# Ranking nanobody variants against an EthD domain protein

A tyrosine on one of the target's helices marks this site, offering a binder a broad aromatic ring to lean against. The target is an EthD domain-containing protein from Hypocreales, and the binder is a nanobody of 122 residues. Every structure and every verdict on binding here is computed, and none has been measured.

Target sequence: MMKAYYFLWRRTGMDRNEFIDYYEKPHVDLIILNVPKHDDFRRNYPAWDRSNTADPGLPPFDALTAITYESPAKFSEALATFYSQPFNQIVVEDELRFLDRSRMKFVMVDEIIDQVPENEWRPAPVVVEGAKLIRLIRRPAALDAAEFRKAYESLQAPVIRSAVSSFVDYRRNYVRGSDSHNFTTLELQNDLDRHSVVACDLIEELCFASSADADAALRALDSVGVRTPLLTGMLGRSAIICDQRLRAI

Starting nanobody: EVQLLESGGGEVQPGGSLRLSCAASGSTGRVIFMSWYRQAPGKQREWVSTIVGRPFTLYAESVKGRFTISRDNAKNTLYLQMSSLRAEDTAVYYCARVIRDPGNPGLSEKYWGQGTLVTVKP

Co-folded model of the target and the binder:
Amino acid sequence: MMKAYYFLWRRTGMDRNEFIDYYEKPHVDLIILNVPKHDDFRRNYPAWDRSNTADPGLPPFDALTAITYESPAKFSEALATFYSQPFNQIVVEDELRFLDRSRMKFVMVDEIIDQVPENEWRPAPVVVEGAKLIRLIRRPAALDAAEFRKAYESLQAPVIRSAVSSFVDYRRNYVRGSDSHNFTTLELQNDLDRHSVVACDLIEELCFASSADADAALRALDSVGVRTPLLTGMLGRSAIICDQRLRAI
Amino acid sequence: EVQLLESGGGEVQPGGSLRLSCAASGSTGRVIFMSWYRQAPGKQREWVSTIVGRPFTLYAESVKGRFTISRDNAKNTLYLQMSSLRAEDTAVYYCARVIRDPGNPGLSEKYWGQGTLVTVKP
């Protein structure tokens, strides 16, 4: 499985509901009809008024889209489609109707499903509005990406699991090629060489049976500290309540 | 106008090695990603490998562990190092690049090479 995230900001002059309506109908229709089949296409819309935004290096975004492809071949086919004419021009023009494309960020991730073997992939459950929590984490400067993943999996993930026992799904998405922690708003959105620089190393997703459980988990995570010296200096631990959309077929 | 020129194809015995090259010339907008494809006689073109961003490499399952994609930015050249070659690797190999169109900022264009033949003899 191959997974990617897109950080999206709405265009100037568009309110949030207009943004969601355009994304969910005209834009999703365009993508689904023209791009090779993917196994999961989720749009996560932050409820910033219910969220902790403790990372000043990542401005509040309007959507965090997750796309899962069954294979590297399917991901490569999708890239080829998005960047081939005439579809590239069509999709860029459509994005300009609702996105600030100058701010768009793209990352590839390695997904670990909590307590599920790495060779067993399954889609995340469908949850009610406000019942999903996403955390954005930057590694300590002293650790490289591999050292961070090893330390987080063995030492911090058990702490999260113990502190937030009500989740029905827990995923850790380690950002690939995350050797820099700097954002830039001047990079072109479709230039993967330039957009591989993202100010987070881990995107955690927790799903709950209810929005009340997600709110309680947010408060529990505020009290959870770094439990190991190896993770001292871990930054950008934003905790974001999201409304998730998955188009019913 | 961007031109992609593959080289390094030829005949090889099973278990042998070849290195394919794809040199780019002409207007060279910013490269977004580069790929290798192959087409065996009577078959559809299939994806082999892609290189994206900071050394993010992808391989088809059939070539994983045997083929290595790489690039040399100074020479504007894409490589495919092929080892442990098998009869089923016999195909015309194509390189492709996706490049930011310098005439239309914000848009991208895909370019293909002409292909180089690899024959793995029985």
């Amino acid at each position: 499985m191959m997974k990617a995230y897109y950080f999206l900001w709405r265009r100037t002059g568009m309110d949030r509901n207009e943004f969601i309506d355009y994304y969910e109908k005209p834009h999703v229709d365009l993508i689904i009809l023209n791009v090779p089949k993917h196994d999961d296409f989720r749009r996560n819309y932050p409820a910033w008024d219910r969220s902790n935004t403790a990372d000043p290096g990542l401005p509040p975004f309007d959507a965090l889209t997750a796309i899962t492809y069954e294979s590297p071949a399917k991901f490569s086919e999708a890239l080829a489609t998005f960047y081939s004419q005439p579809f590239n021009q069509i999709v860029v023009e459509d994005e300009l109707r609702f996105l600030d494309r100058s701010r768009m960020k793209f990352v590839m991730v390695d997904e670990i499903i909590d307590q599920v073997p790495e060779n067993e992939w399954r889609p995340a459950p469908v949850v009610v509005e406000g019942a999903k929590l996403i955390r954005l984490i930057r590694r300590p400067a002293a650790l490289d990406a591999a050292e961070f993943r090893k330390a987080y999996e063995s030492l911090q993930a058990p702490v999260i699991r113990s502190a937030v026992s009500s989740f029905v799904d827990y995923r850790r998405n380690y950002v690939r090629g995350s050797d820099s922690h700097n954002f830039t708003t001047l990079e072109l959105q479709n230039d993967l060489d330039r957009h591989s620089v993202v100010a987070c190393d881990l995107i955690e997703e927790l799903c709950f049976a209810s929005s009340a459980d997600a709110d309680a988990a947010l408060r529990a995570l505020d009290s959870v500290g770094v439990r190991t010296p190896l993770l001292t200096g871990m930054l950008g631990r934003s905790a974001i309540i999201c409304d998730q959309r998955l188009r019913a077929i | 106008e961007v031109q992609l020129l593959e080289s390094g194809g030829g005949e090889v015995q099973p278990g042998g090695s070849l290195r394919l090259s794809c040199a780019a010339s002409g207007s060279t907008g910013r490269v977004i990603f580069m790929s290798w494809y192959r087409q065996a006689p009577g078959k559809q073109r299939e994806w082999v490998s892609t290189i994206v961003g900071r050394p993010f490499t992808l391989y088809a399952e059939s070539v994983k562990g045997r083929f290595t994609i790489s690039r040399d930015n100074a020479k504007n050249t894409l490589y495919l190092q092929m080892s442990s070659l098998r009869a089923e690797d016999t195909a015309v190999y194509y390189c492709a690049r996706v490049i930011r169109d310098p005439g239309n900022p914000g848009l991208s264009e895909k370019y293909w090479g002409q292909g180089t033949l690899v024959t793995v003899k029985p």

Residues are numbered sequentially along each chain, without an antibody numbering scheme. The tyrosine is the target's Tyr83, and in the starting model the binder surrounds it with Ile32 and Phe33 of its CDR1 loop and Val98 and Ser108 of CDR3. CDR2 and the framework's Trp47 cover a neighbouring surface that includes target Met2, Pro72, Phe75 and Ser76.

Each round alters the running best, initially the starting nanobody, and is compared with it. Replacements carry forward only when the variant ranks higher.

## Around the target's Tyr83

Does F33Q confer improved recognition of the target? No, recognition is predicted to worsen. Phe33 in CDR1 rests against target Leu79 and Tyr83, whereas the glutamine variant cannot be placed on the target with confidence. A flexible, polar amide is probably a poor substitute for a flat hydrophobic ring on this patch of helix.

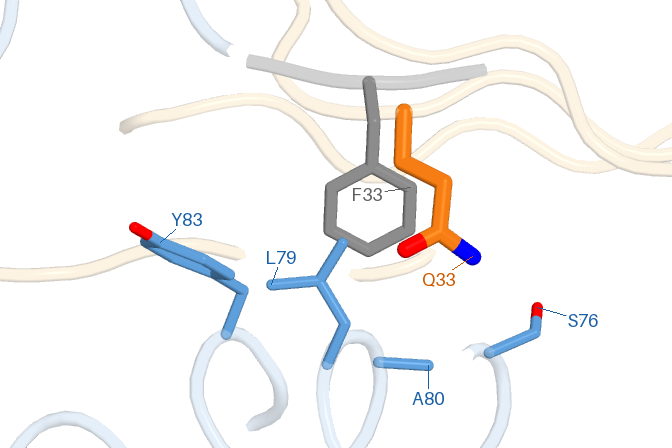
F33Q is shown with the old side chain in gray, the new one in orange, and target Ser76, Leu79, Ala80 and Tyr83 in blue. Here and below, any dashes link polar atoms that lie close in one sampled model; some don't hold up in repeat predictions, and the text doesn't count them.

Is I32P likely to make the binder stickier toward the target? No, predicted binding is about the same. Ile32 in CDR1 touches target Tyr83, Asp191 and Leu192. With proline the binder shifts, and only the tyrosine contact remains at this position, which suggests that the others contribute little or that the shift makes up for them. Ile32 stays.

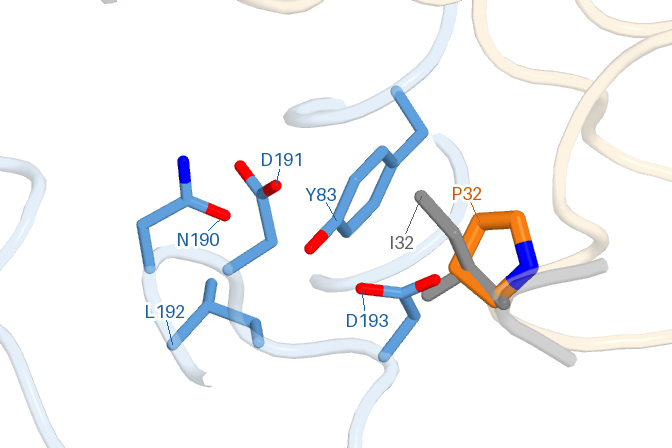
I32P is shown near target Tyr83, Asp191 and Leu192.

Might the V98I variant be expected to bind the target more poorly? No; it is predicted to bind better. At the base of CDR3, valine and isoleucine both lie against target Tyr83, and in the variant the binder's Ser108 gains a hydrogen bond to that tyrosine's backbone. Isoleucine keeps valine's branching and adds a carbon, which may fill the space more snugly and settle the loop. V98I joins the running best.

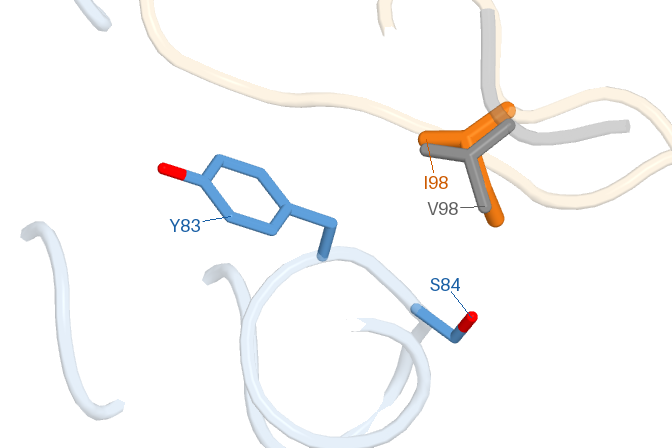
V98I is shown beside target Tyr83 and Ser84.

## The CDR3 and CDR2 contact patches

Does L107D together with S108A confer improved recognition of the target? No, predicted recognition is far worse. In the running best, CDR3's Leu107 lies against target Gln89 and Val92. Its neighbour Ser108 bonds through its hydroxyl to the backbone of target Tyr83, and through its own backbone to target Gln85 and Asn88. The variant yields no reliable complex. It puts a charge on a hydrophobic contact and removes the hydroxyl, and this round cannot separate the two effects.

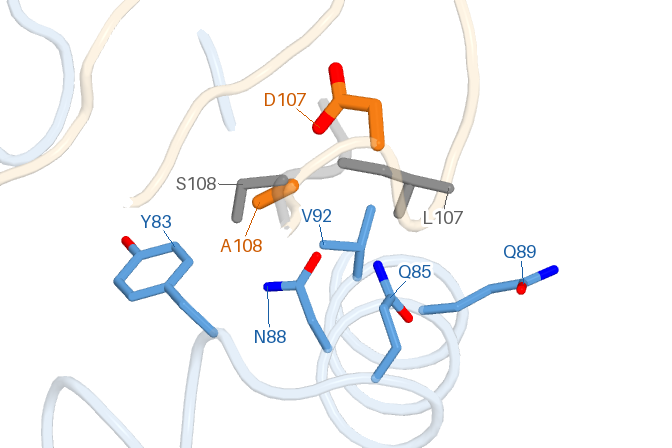
L107D and S108A are shown with target Tyr83, Gln85, Asn88, Gln89 and Val92.

Is S108K likely to make the binder stickier toward the target? No, it is predicted to be far less sticky. The binder's Ser108 sits close enough to hydrogen-bond to the target's main chain, and with lysine no dependable binding arrangement emerges. A long, charged side chain probably cannot fit where the small hydroxyl does.

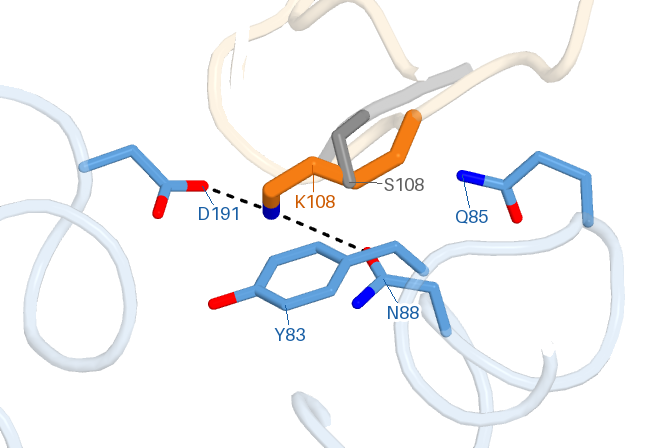
S108K is shown among target Tyr83, Gln85, Asn88 and Asp191.

Might the L58I variant be expected to bind the target more poorly? Yes, poorer binding is expected. Leu58 in CDR2 nestles against target Met2, Pro72 and Phe75. Isoleucine keeps those partners and adds target Ser76 as the binder shifts, so the contacts alone do not explain the loss. Branching nearer the backbone may suit this spot less well, even with hydrophobicity preserved.

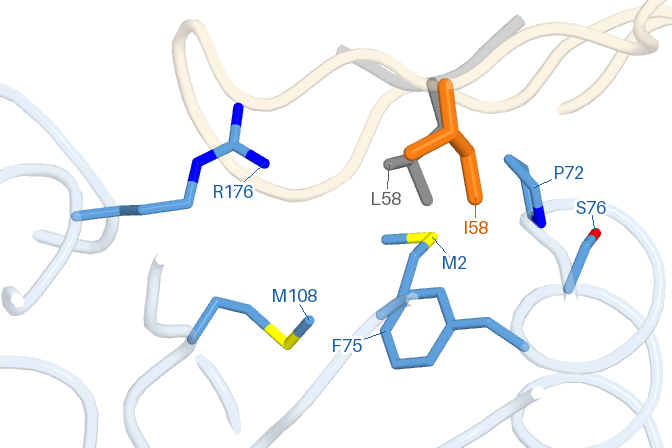
L58I is shown with target Met2, Pro72, Phe75 and Ser76.

Does L107G confer improved recognition of the target? No, computed recognition worsens sharply. Glycine removes the CDR3 side chain that covers target Gln89 and Val92, and the binder's placement becomes uncertain. The lost packing is a plausible cause, perhaps compounded by a floppier loop.

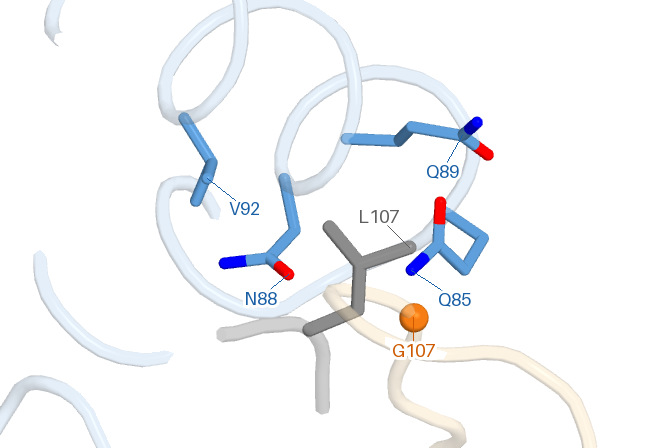
L107G is shown opposite target Gln85, Asn88, Gln89 and Val92.

Is S108N likely to make the binder stickier toward the target? No, it is expected to be much less sticky. The hydrogen bonds from binder Ser108 to target Tyr83, Gln85 and Asn88 give way to a model with no trustworthy interface. Asparagine is neutral and can form hydrogen bonds too, so polarity alone seems insufficient. Serine's size and reach probably matter.

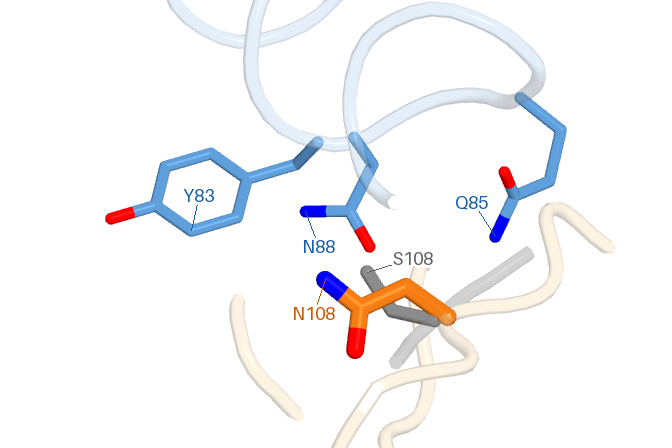
S108N is shown beside target Tyr83, Gln85 and Asn88.

Might the S108H variant be expected to bind the target more poorly? Yes, far poorer binding is expected. Histidine sets a rigid ring where the binder's serine meets the backbone of target Tyr83, and no convincing complex results. As with lysine and asparagine, crowding is a reasonable explanation.

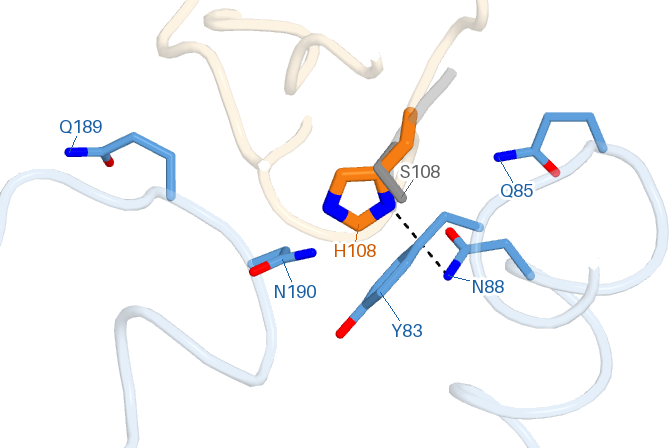
S108H is shown with target Tyr83, Gln85, Asn88, Gln189 and Asn190.

Does F56Y together with L58Q confer improved recognition of the target? No, predicted recognition falls steeply. In CDR2, Phe56 leans on target Met108 and Arg176, and Leu58 on target Met2, Pro72 and Phe75. The variant's placement is too uncertain to assign new contacts. Both replacements bring polar groups to a largely hydrophobic surface, where shedding their water may be costly, but neither can be blamed individually.

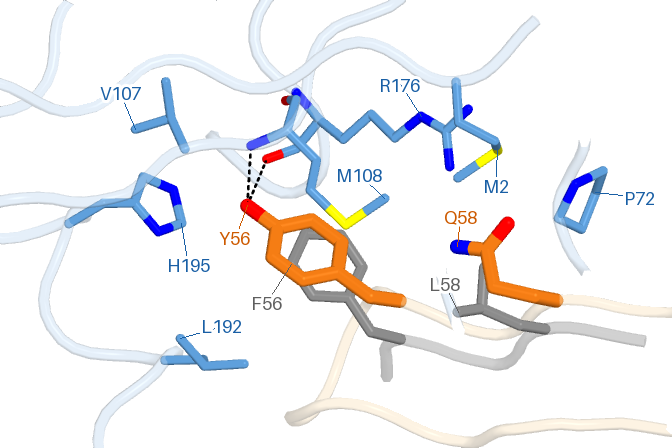
F56Y and L58Q are shown near target Met2, Pro72, Met108 and Arg176.

Is L107Q likely to make the binder stickier toward the target? No, the prediction is for a far less sticky binder. Glutamine is long enough to reach target Gln89 and Val92, as the binder's Leu107 does, yet the variant finds no secure position. Taken with the glycine and aspartate variants, this suggests that the position needs bulk that is also hydrophobic.

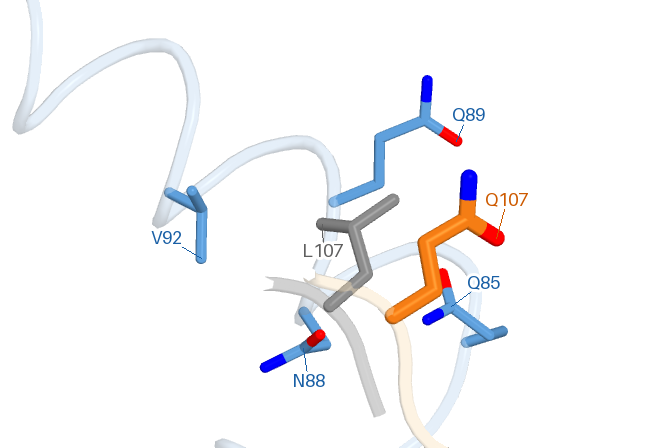
L107Q is shown facing target Gln85, Asn88, Gln89 and Val92.

Might the variant carrying G106M and S108R be expected to bind the target more poorly? Yes, much poorer binding is expected. In CDR3, Gly106 only grazes target Asn88, Val92 and Arg101, while Ser108 makes its close hydrogen bonds. Neither new side chain can be reliably located on the target. Given the other large residues tried at 108, arginine could account for the loss, leaving methionine's own effect unknown.

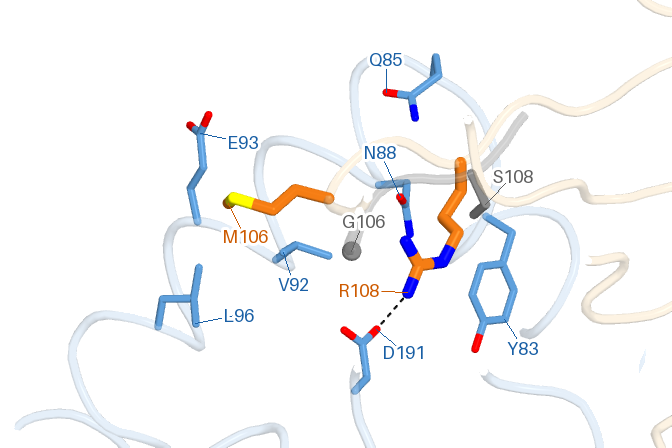
G106M and S108R are shown with target Tyr83, Gln85, Asn88, Val92 and Leu96.

## Between the charged rim and Tyr83

Does P105K confer improved recognition of the target? No; predicted recognition is essentially unaffected. Pro105 in CDR3 has no lasting contact with the target, whereas lysine forms a salt bridge with target Glu93. Meanwhile, binder Arg100 comes near the like charge of target Arg194. The attraction and repulsion may offset each other, or a salt bridge at the watery rim may simply be worth little. Pro105 stays.

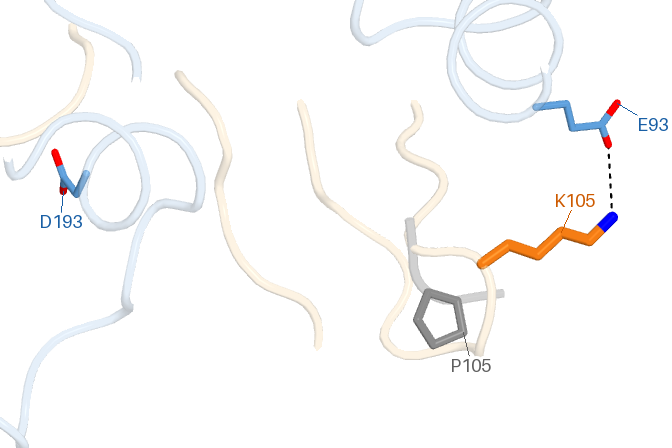
P105K is shown with target Glu93 and Asp193.

Is R30S together with I98L likely to make the binder stickier toward the target? No, it is computed to be far less sticky. In the running best, CDR1's Arg30 lies against target Glu187 and forms a salt bridge with it, while binder Ile98 meets target Tyr83. The variant has no well-defined binding mode. Serine cannot supply the charge, and leucine presents a different shape to the tyrosine, so either replacement or both could be responsible.

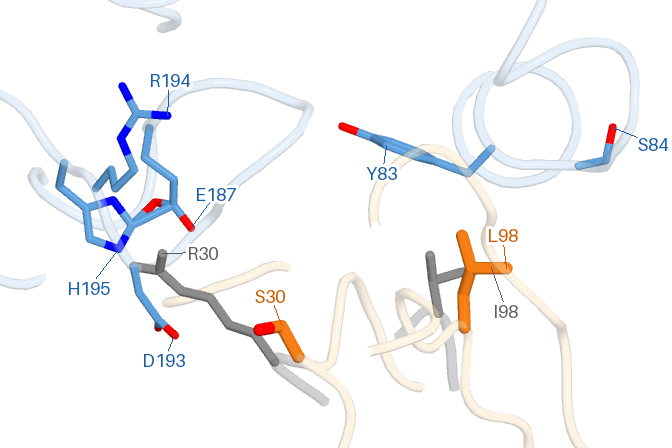
R30S and I98L are shown with target Tyr83, Ser84, Glu187 and Arg194.

## Along the helices bearing Val92 and Leu79 of the target

Might the G106L variant be expected to bind the target more poorly? No; it is predicted to bind far better. Where CDR3's glycine only brushes the surface, leucine settles against target Val92. The binder shifts, its framework Arg71 gains a salt bridge with target Glu187, and its Glu109 gains a hydrogen bond to the backbone of target Gln85. A side chain here probably fills unused space, and may also steady a loop that glycine leaves flexible. G106L joins V98I in the running best.

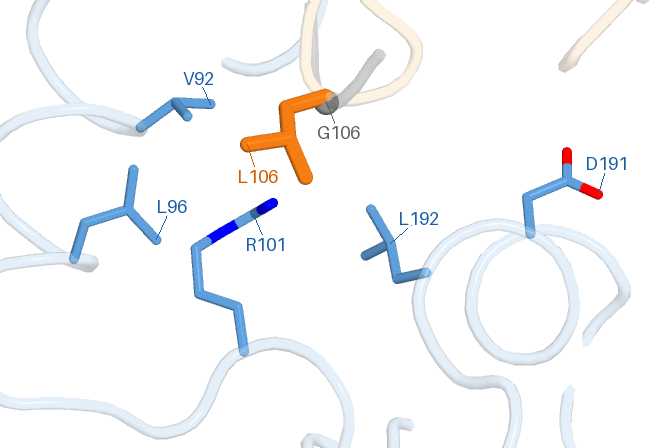
G106L is shown near target Val92, Leu96 and Arg101.

Does L106N together with E109R confer improved recognition of the target? No; modelled recognition is about the same. In CDR3, Asn106 still contacts target Val92 and adds a hydrogen bond to target Arg101. Binder Arg109 stays against target Gln85 but lacks glutamate's hydrogen bond to its backbone, and the bridge from binder Arg71 to target Glu187 disappears. Gains and losses may balance, and position 106 appears to accept a polar residue, at least in this pairing. Neither replacement is kept.

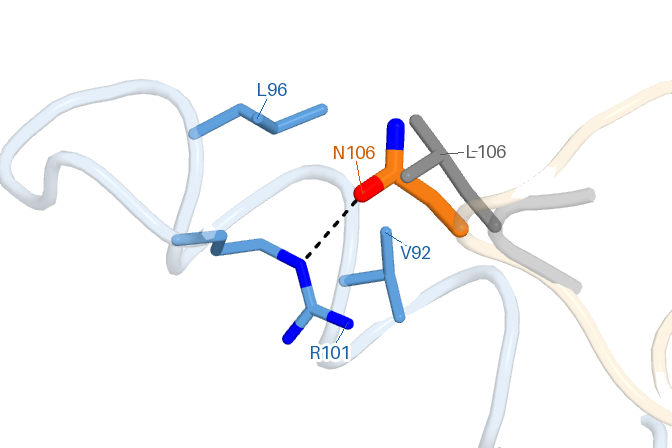
L106N is shown beside target Val92, Leu96 and Arg101.

Is V52M together with K110R likely to make the binder stickier toward the target? Yes, it is predicted to be stickier. Val52 in CDR2 scarcely reaches target Leu79 and Leu188, while the longer methionine rests against Leu79. At position 110 in CDR3, lysine and arginine alike only skim target Ala80 and Ser84. The binder shifts, parting its Phe56 from target Phe75, its Leu58 from target Pro72 and its Arg71 from target Glu187. The new hydrophobic packing could outweigh these losses, but neither replacement is tested alone, so the gain belongs to the pair. Both carry forward.

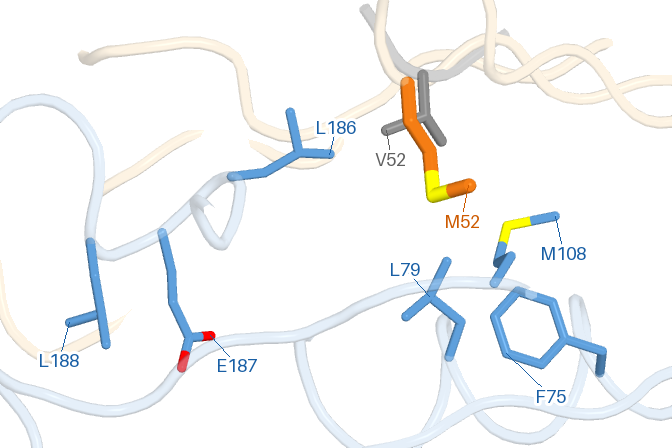
V52M is shown among target Phe75, Leu79, Met108 and Leu188.

## The whole interface

The best design overall carries V52M, V98I, G106L and K110R. It ranks far above the start in predicted binding, and its interface is modelled with confidence.

Final nanobody: EVQLLESGGGEVQPGGSLRLSCAASGSTGRVIFMSWYRQAPGKQREWVSTIMGRPFTLYAESVKGRFTISRDNAKNTLYLQMSSLRAEDTAVYYCARIIRDPGNPLLSERYWGQGTLVTVKP

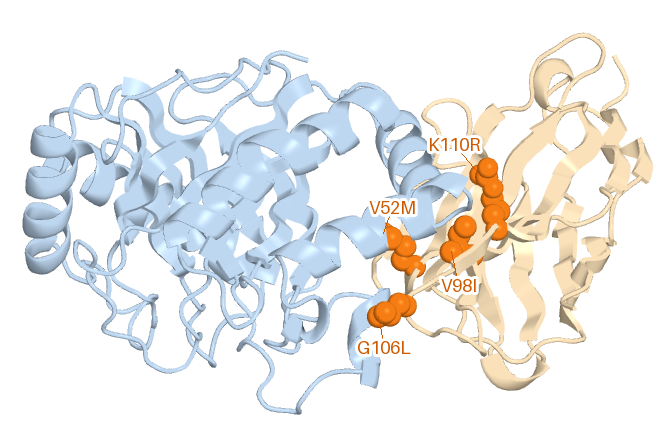
The final complex is shown with the target in pale blue, the binder in pale orange, and the side chains that differ from the start as orange spheres.

The predictions favor a binder that surrounds target Tyr83 and Leu79 with hydrophobic side chains: an aromatic ring at binder position 33, isoleucine at 98 and, in company with Arg110, methionine at 52. Position 32 also touches the tyrosine but tolerates proline. Nearby, binder Trp47 and Thr50 hydrogen-bond to target Ser76, though no round tests them, and binder Phe56 and Leu58 cover the patch around target Met108, Met2 and Phe75.

In CDR3, the predictions favor a small serine at 108 that bonds to the target's backbone, a hydrophobic leucine at 107, and a side chain at 106 that reaches target Val92. They argue against larger residues at 108, glycine or polar residues at 107, glutamine at 33 and isoleucine at 58. An added salt bridge at the rim brings no clear predicted gain, so the models put close fit along the target's helices first.